Redesigning a Minibinder Against a Mealybug Odorant-Binding Protein

The target is an odorant-binding protein from Pseudococcidae, the mealybug family; the sequence here may be one domain of it. Proteins of this class are generally known for carrying small, greasy odour molecules.

Target sequence: MLALVAFLFVASCYAAPQEMGSHVYEAEGDCFDAFPSITRDYLEGLKKVKKLPENPTRDFKCFITCVGKKIEAMSANGEFDFDTLKEITVLITGGEATHDDAHKMVSNCFDVEHDDDCEKAWKYIECKIEELKPYKFSKGFCPTCHE

The site combines two kinds of surface. Its middle is greasy, built from target residues such as L43, L46, L52, F63, I64, V67, L91, I125, L132, F137 and F141. Around this lie charges: lysines K47, K50, K51, K133 and K136, and acids E72 and E87.

The binder is a 79-residue minibinder, and its starting sequence is this: HEEDDDDEDAAAQAFIALLLGGDFAVAYVRREKRRIRRRRRRKKAKGGESDDDEEEAEEEEKKIMQQAQAYMAAFMQQQ

Modelled complex:
Amino acid sequence: MLALVAFLFVASCYAAPQEMGSHVYEAEGDCFDAFPSITRDYLEGLKKVKKLPENPTRDFKCFITCVGKKIEAMSANGEFDFDTLKEITVLITGGEATHDDAHKMVSNCFDVEHDDDCEKAWKYIECKIEELKPYKFSKGFCPTCHE
Amino acid sequence: HEEDDDDEDAAAQAFIALLLGGDFAVAYVRREKRRIRRRRRRKKAKGGESDDDEEEAEEEEKKIMQQAQAYMAAFMQQQ
């Protein structure tokens, strides 16, 4: 008896998470390529100290904008997408923010204005970080912590 | 090292994780929700949507969100 059936079955069962990451990442340009001063090492340093930069560079703000446009949180014309911003809010809080909570938080930050997309995106992030302060994130990106 | 303001720190850390590669999880959720919405429109065109179909779509969207959260958690652990 050969493992051909088991091989095909296993490949089908475990394909989704890896295809999800590889497929989207490979198919679109990388914002790291567009903004080489913003490196993965730089962001890992910020993650370690758990702080956004106090005086972000323009490249940092434009990197955020690049990501925001890639996920369709912001249009090519610099307009925010309300529903996408709500989904991001629910996702990054690990579901601690309800749909109604996310609606309110996005509403509070949606009307930021700026002629420059990079500055507009950063203004939204500054507002959103304040709105997220009441959330504990004790079960943020941990799928088993919410139990 | 003490408990300063963990709420703000956690929010910043989550956002940075999104920048490091979590954007795929958001794109996945949006793509799958569009697929569900197209399927519901086709069912409405054929003869109407039942209460069971609506409940099934809600459960499917919940599973999609759980998959995206699991991806984000695994990505953060690799870092």

Two binder helices meet the target. Helix 1 does most of the work. Near its beginning, D7 and D9 pair with target lysines; in its middle, F15, I16 and L19 sit in the greasy region; further on, R30 and K33 face target acids. Helix 2 adds a smaller contact through residues such as M65, Q69, M72 and M76. Every structure and outcome below is computed by a prediction model, and none has been tested in the laboratory. Each variant is compared with the best design so far.

1. The first variant carries L20S and Y28F, both on helix 1. L20 lies against the target's R40, L43, E44 and K47, while Y28 touches M20. Summary for L20S with Y28F: a neutral change, as predicted, so the starting design remains the best design so far. The model gives no reliable placement for either new side chain, so the contacts cannot show why losing a greasy leucine costs so little here.

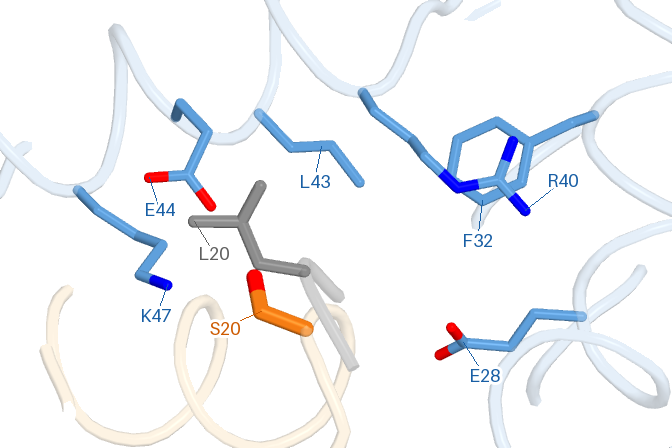
Binder edit L20S near target residues L43, E44 and K47, with the old side chain in gray, the new one in orange and the target's residues in blue. These views use one predicted model apiece and draw its polar contacts as dashes; a bond that most other predictions lack is treated as absent in the text.

2. The next variant has a single edit, D23T, in helix 1. D23 rests against the target's V67 and I71, close to the acid E28. D23T is predicted to leave the binder a stronger binder, and it becomes the best design so far. T23 hydrogen-bonds to E28 through both its backbone and its side chain, and still touches I71, though not V67. A likely reason is charge: threonine removes a negative group from the neighbourhood of an acid.

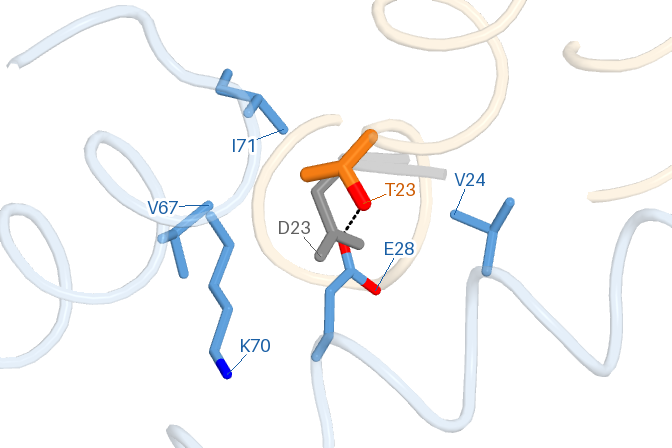
Binder edit D23T near target residues E28, V67 and I71.

3. This variant joins I16V on helix 1 to F75Y on helix 2. I16 fits among the target's L43, L46, K47 and L52; F75 makes only marginal contact with Y25. Curator note: with I16V and F75Y in place, the binder plausibly binds the target worse, by prediction, and the best design so far stays. V16 keeps only K47, Y75 grazes K47, and the whole pose shifts. Valine is smaller than isoleucine and probably fills the greasy pocket less well, but the two edits cannot be separated.

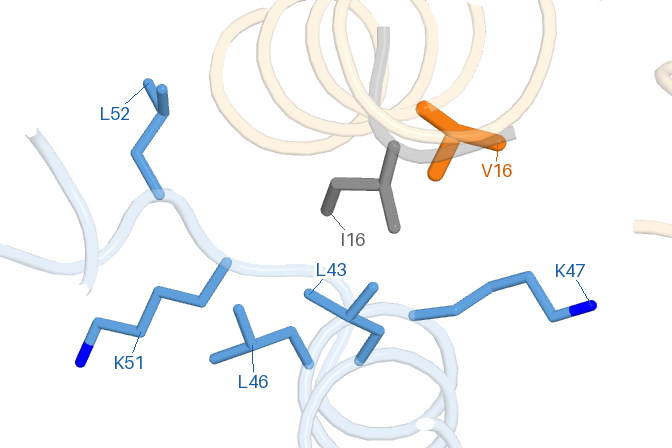
Binder edit I16V near target residues L43, L46, K47 and L52.

4. Here L20F on helix 1 comes with A68I on helix 2. L20 touches the target's R40, L43, E44 and K47, and A68 only brushes L91. Summary for L20F with A68I: a predicted setback, so neither edit is carried forward. No dependable position emerges for either new side chain. Both are bulkier than what they replace, which may make them hard to fit, but the contacts do not settle the matter.

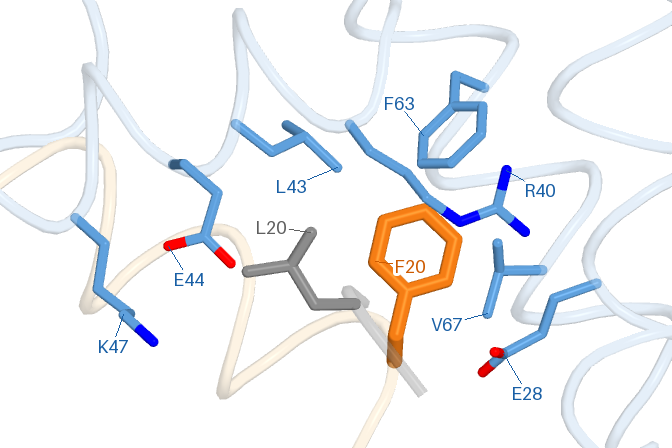
Binder edit L20F, laid onto the earlier design's pose, near target residues L43, E44 and K47.

5. The edits are L19A on helix 1 and M76W on helix 2. L19 sits against the target's F63 and V67; M76 is at the margin, near F141. Together, L19A and M76W are predicted to leave the binder a weaker binder, and the best design so far is unchanged. A19 scarcely reaches I64, whereas W76 finds F137, and the pose moves. Alanine is probably too small to replace leucine in this greasy spot, though the tryptophan may also contribute to the loss.

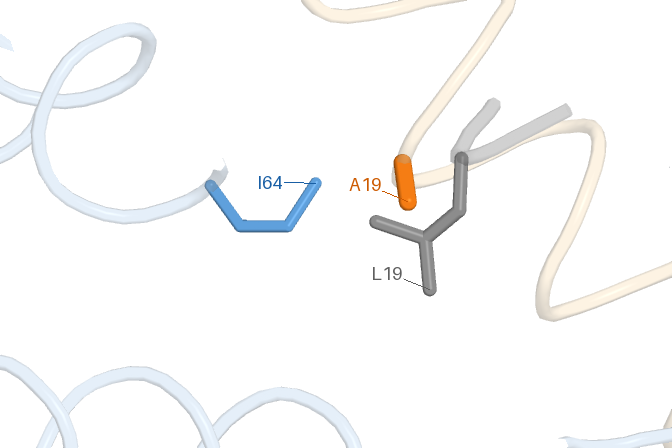
Binder edit L19A near target residue I64, with the old binder laid onto the new pose.

6. This variant pairs L18E on helix 1 with M76L on helix 2. L18 lies against the target's F141, which M76 also grazes. Curator note: with L18E and M76L in place, the binder plausibly binds the target worse, according to the model, and the edits are dropped. Neither new side chain is placed with confidence. A negative charge is likely a poor match for the greasy surface around L18, but M76L is not tested separately.

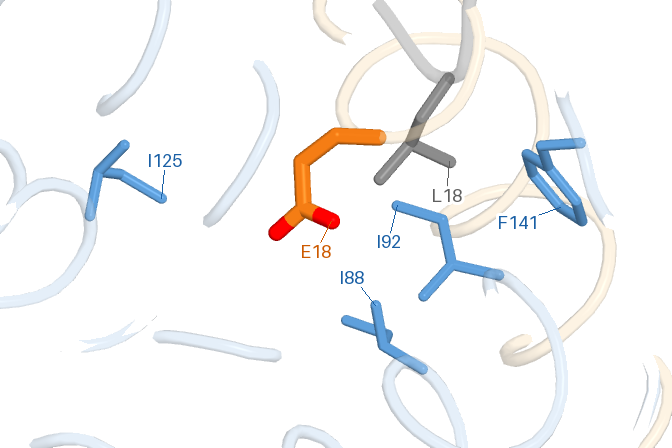
Binder edit L18E, laid onto the earlier design's pose, near target residues I88, I92 and F141.

7. Four edits arrive together: A10Q and V29I on helix 1, F75V and M76V on helix 2. A10 touches the target's F137 and V29 touches L91, while F75 and M76 make only marginal contact with Y25 and F141. Summary for the four edits: a predicted improvement, and this variant becomes the best design so far. Q10 keeps F137, I29 reaches E87 as well as L91, V75 hydrogen-bonds to K47 through its backbone, and V76 lies at the edge of K47. Elsewhere, D9 regains its salt bridge with K51 and L18 meets I88, while A17 loses F141. The slightly larger isoleucine may explain the added contact at position 29, but no single edit can be credited with the gain.

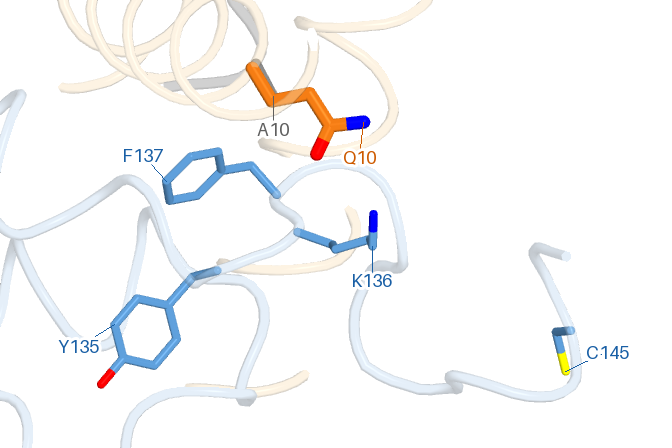
Binder edit A10Q near target residues Y135, K136 and F137.

8. The variant combines I16T on helix 1 with A73G on helix 2. I16 is surrounded by the target's L43, L46, K47 and L52; A73 only skims G140. I16T and A73G are predicted to leave the binder a much weaker binder, so the best design so far stands. The model cannot place either new residue reliably. Threonine is more polar than isoleucine and probably suits the greasy pocket poorly, with glycine's share of the loss unknown.

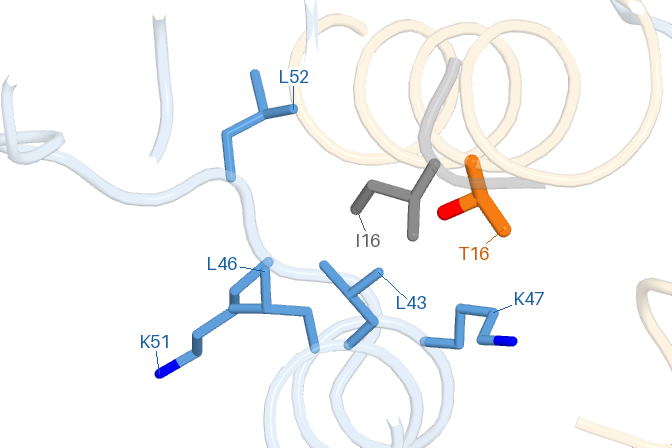
Binder edit I16T near target residues L43, L46, K47 and L52.

9. The edits are E8D, F15W and L20Y on helix 1, and A70L on helix 2. E8 touches the target's K133; F15 sits among L52, I64 and I125; L20 meets L43 and E44; A70 barely reaches F141. Curator note: with these four edits in place, the binder plausibly binds the target far worse, by prediction, and none is kept. D8 forms a salt bridge with K133, and Y20's side chain hydrogen-bonds to the backbone of R40 and E44. W15, however, gives up L52 and I64 for I92, Y124 and K128, and L70 has no lasting contact. Tryptophan may be too large for the space that F15 fills, but the edits are not separated.

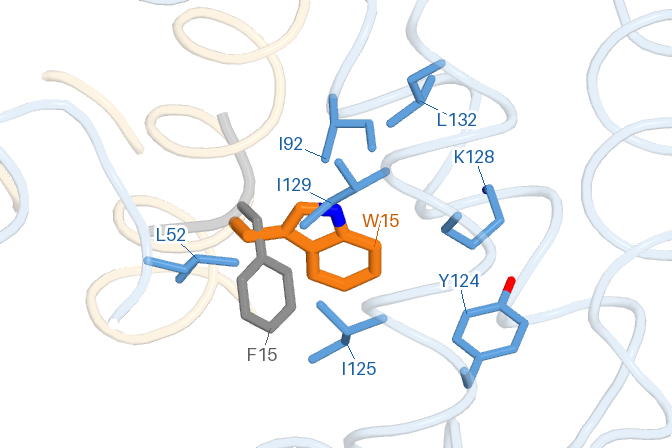
Binder edit F15W near target residues I92, Y124, I125 and K128.

10. This variant has G21Q on helix 1 and Y71A on helix 2. G21 lies at the edge of the target's E28, and Y71 has no steady partner. Summary for G21Q with Y71A: a large predicted setback, leaving the best design so far in place. Q21 hydrogen-bonds to E28 through its backbone and touches P143, while A71 still contacts nothing steadily. The pose shifts; A11 and A14 lose F137, and L18 loses I88. A bulky glutamine in place of glycine may push the helix away, although Y71A could matter too.

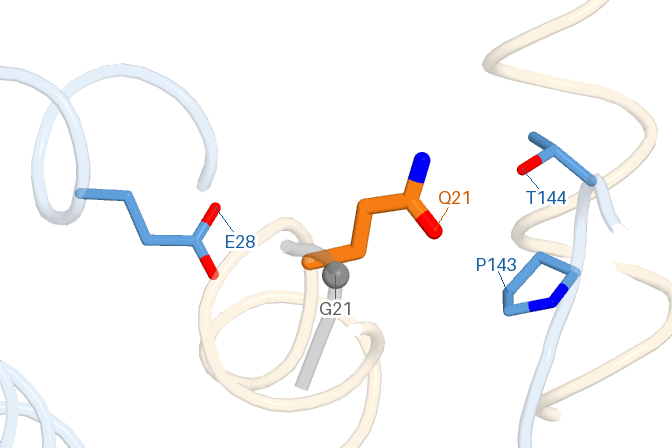
Binder edit G21Q near target residues E28, P143 and T144.

11. Here F15K and I29V both fall on helix 1. F15 rests on the target's L52, I64 and I125, and I29 on E87 and L91. F15K and I29V are predicted to leave the binder a much weaker binder, and the best design so far does not change. No trustworthy position is found for either new side chain. Putting a positive charge into a greasy area is the likelier problem, though that remains an inference from a paired test.

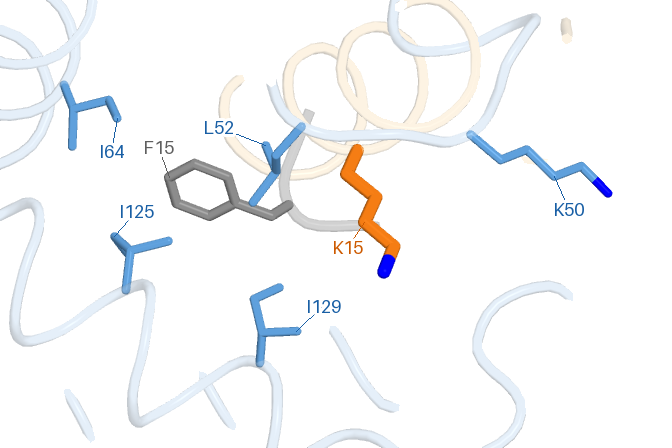
Binder edit F15K, laid onto the earlier design's pose, near target residues L52, I64 and I125.

12. A single edit, R30L, alters helix 1. The side chain of R30 forms salt bridges with the target's E72 and E87, and hydrogen-bonds to T84 and to the backbone of I71. Curator note: with R30L in place, the binder plausibly binds the target worse, in the model's estimate, so R30 stays. L30 touches only T84. Leucine has no charge to offer the two acids, which probably accounts for much of the loss, and here no second edit clouds the comparison.

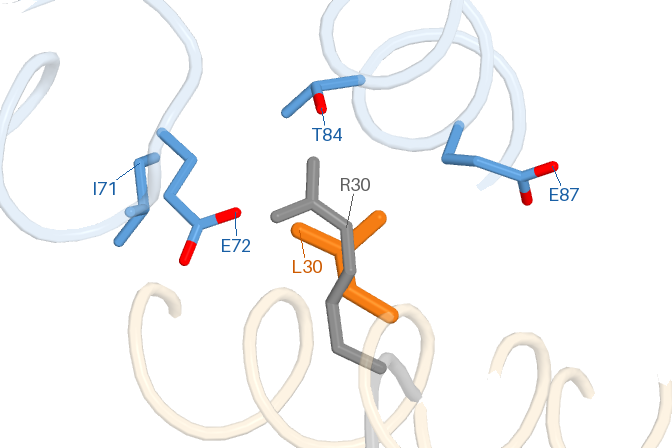
Binder edit R30L near target residues I71, E72, T84 and E87.

13. Four edits come together: I16S, F24A and K33R on helix 1, and Q69G on helix 2. I16 contacts the target's L43, L46, K47 and L52; F24 touches M20; K33 pairs with E87; Q69 lies against L91 and G94, with its side chain hydrogen-bonded to the backbone of V90. Summary for this set: a large predicted setback, and the best design so far is retained. None of the four new residues is placed with confidence. Three of them are smaller than the originals, so lost contact is a plausible cause, but the result cannot be divided among them.

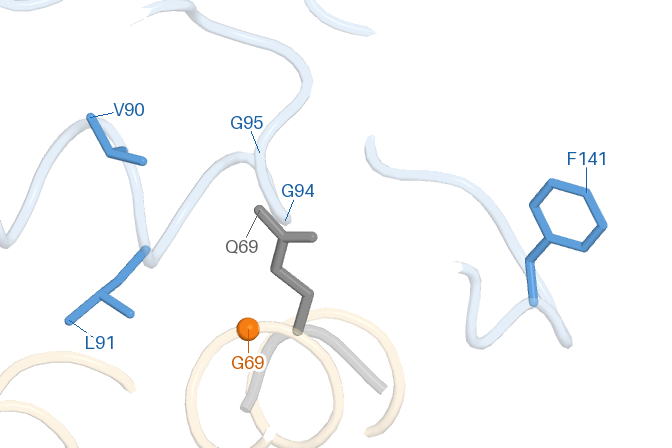
Binder edit Q69G near target residues V90, L91 and G94.

14. The variant carries I16L on helix 1 and V76M on helix 2. I16 touches the target's L43, L46, K47 and L52, and V76 sits at the edge of K47. I16L and V76M are predicted to leave the binder a weaker binder, so both are set aside. L16 keeps L46, K47 and L52 but loses L43, while M76 gains F141. L18 also loses I88 and I92. Leucine is as greasy as isoleucine but differently branched, so shape may matter here; V76M remains a possible cause.

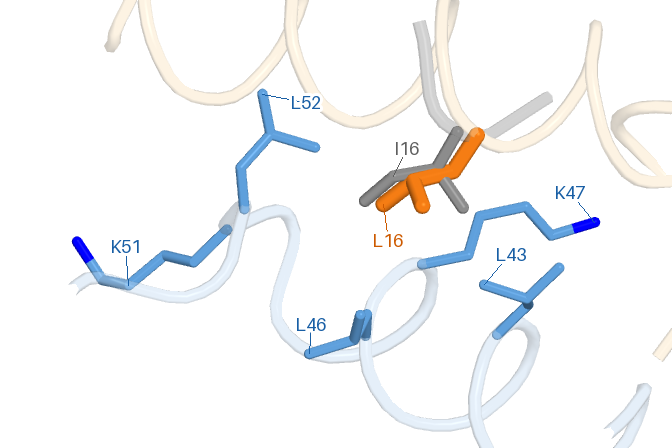
Binder edit I16L near target residues L43, L46, K47 and L52.

15. A70P is the only edit, on helix 2. A70 itself hardly touches the target's F141. Curator note: with A70P in place, the binder plausibly binds the target far worse, by prediction, and the best design so far holds. P70 has no steady contact, the pose shifts, and on helix 1 L18 loses I88 while R30 loses T84 and its salt bridge with E87. Proline commonly disrupts helices, so the damage is probably to the binder's shape rather than to one contact.

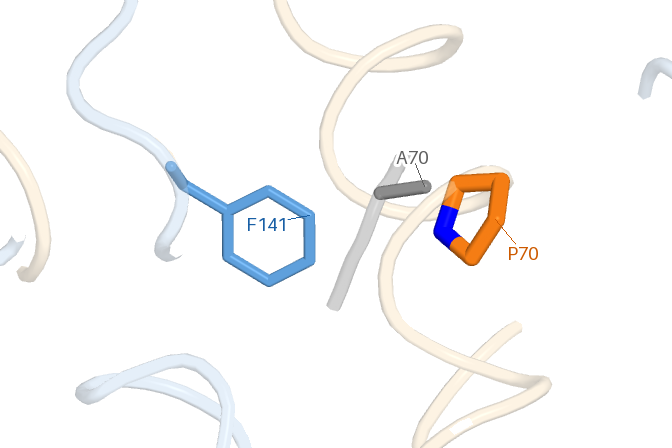
Binder edit A70P near target residue F141.

16. This variant makes two edits on helix 2, Q69A and M72R. Q69 lies against the target's L91 and G94, and its side chain hydrogen-bonds to the backbone of V90; M72 also meets L91. Summary for Q69A with M72R: a large predicted setback, with no change to the best design so far. Neither new residue holds a steady contact, and the pose shifts. Alanine cannot make a side-chain hydrogen bond, and arginine brings charge to a greasy spot; either could be responsible.

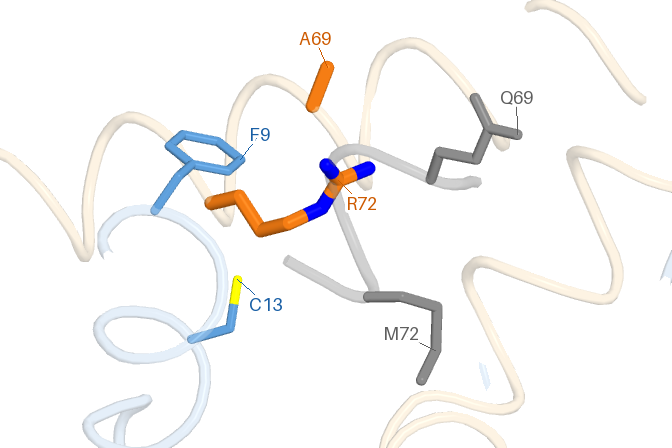
Binder edits Q69A and M72R near target residues F9 and C13, with the old binder laid onto the new pose.

17. Four edits fall on helix 1: F15L, L20A, A27L and Y28F. F15 contacts the target's L52, I64 and I125; L20 contacts L43 and E44; A27 skims V24; Y28 has no steady partner. Together they are predicted to leave the binder a weaker binder, and the best design so far remains. L15 meets I125, I129 and L132 but not L52 or I64. A20 keeps only L43, L27 gains I71 and F28 gains M20. The smaller side chains at 15 and 20 may cover less greasy surface, but the new contacts elsewhere leave the balance uncertain.

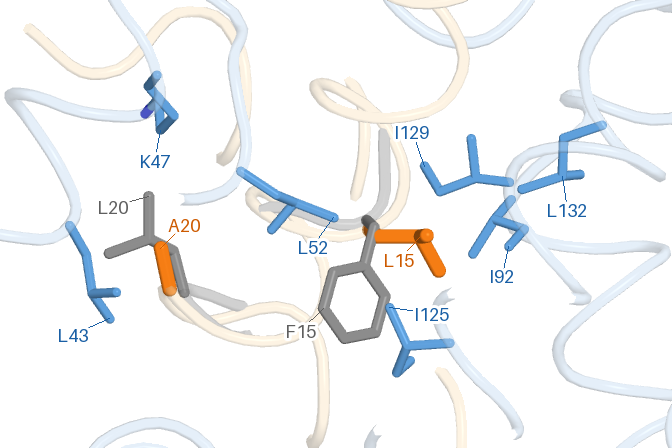
Binder edits F15L and L20A near target residues L43, L52, I125, I129 and L132.

18. The edits are L18V and Y28Q, both on helix 1. L18 sits against the target's I88 and I92, while Y28 has no steady contact. Curator note: with L18V and Y28Q in place, the binder plausibly binds the target far worse, the model suggests, and neither is carried forward. V18 only grazes I92, and Q28 still touches nothing steadily. D9 also loses its salt bridge with K51. Valine is shorter than leucine and probably reaches the greasy surface less well, though this seems a small change for so large a loss.

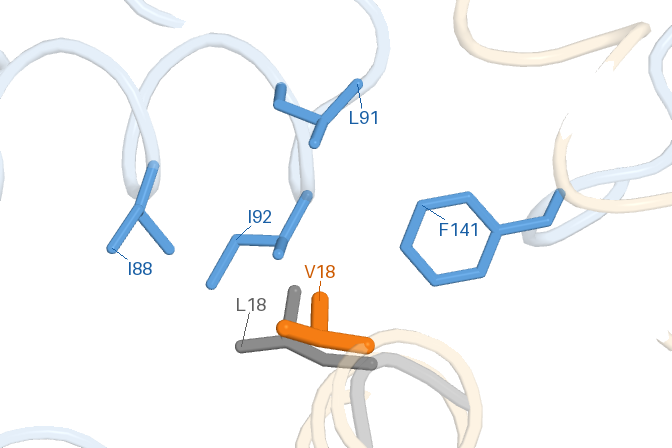
Binder edit L18V near target residues I88, L91 and I92.

19. This variant combines F24Q on helix 1 with M72L on helix 2. F24 touches the target's M20, and M72 touches L91. Summary for F24Q with M72L: a predicted improvement, and the variant becomes the best design so far. Q24 contacts V24 as well as M20, and L72 reaches F141 as well as L91. The pose shifts: D6 gains C145 and a side-chain hydrogen bond to the backbone of H146, and D7 hydrogen-bonds to H146, while F15 loses L52 and I64. Leucine remains greasy, which suits L91 and F141, but the two edits share the credit.

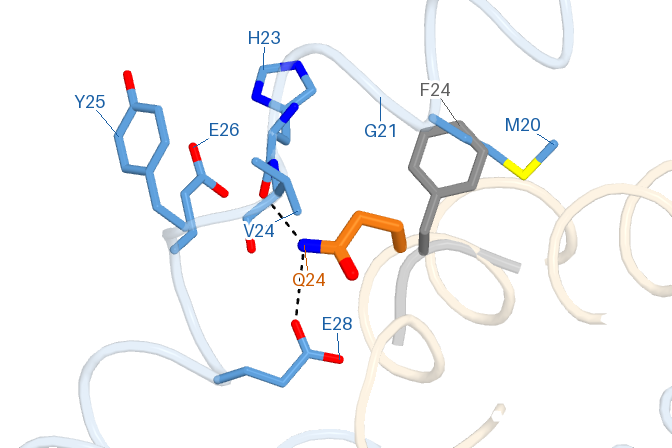
Binder edit F24Q near target residues M20, V24 and E28.

The last variant is the overall best. It differs from the start by A10Q, D23T, F24Q, V29I, M72L, F75V and M76V, and is predicted to be a far better binder than the starting design.

Final binder sequence: HEEDDDDEDQAAQAFIALLLGGTQAVAYIRREKRRIRRRRRRKKAKGGESDDDEEEAEEEEKKIMQQAQAYLAAVVQQQ

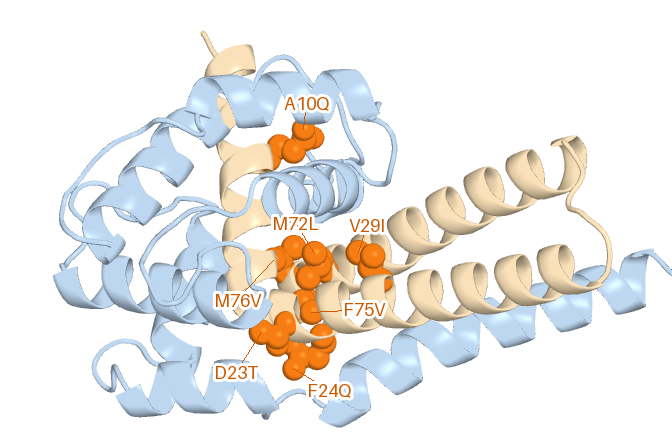
The whole final complex, with the target in pale blue, the binder in pale orange and the side chains that differ from the start as orange spheres.

What this target wants from a binder, as far as the predictions show, is a greasy stripe on helix 1 with matched charges around it. In the final model, I16 meets L46, K47 and L52; L19 meets L43, F60, F63, I64 and V67; L18 meets I88 and I92; and F15 meets I125, I129 and L132. The predictions favor keeping isoleucine at 16, since valine, threonine, serine and leucine all appear in weaker variants. They likewise favor phenylalanine at 15 and leucine at 18 and 19. Every one of those tests included other edits, so these preferences are consistent but not proven position by position.

Position 20 is less strict: serine appears in a neutral variant, while phenylalanine, tyrosine and alanine appear in weaker ones.

Charge gives the clearest lessons. R30 should stay positive to face E72 and E87, as the single edit R30L indicates. Position 23, beside E28, favors threonine over aspartate, again from a single edit. The acids near the start of helix 1 suit the target's lysines: in the final model, E3, D7, E8 and D9 pair with K136, K133 or K51.

Helix 2 needs an intact helix, and proline at 70 is best avoided. Glutamine at 69 looks worth keeping for its hydrogen bond to the target's backbone, and 72 seems to suit a greasy residue better than a charged one, though both readings rest on combined edits. The gains that came with edits at 10, 24, 29, 75 and 76 are also shared, so those residues are best treated as a working set until each is tested alone.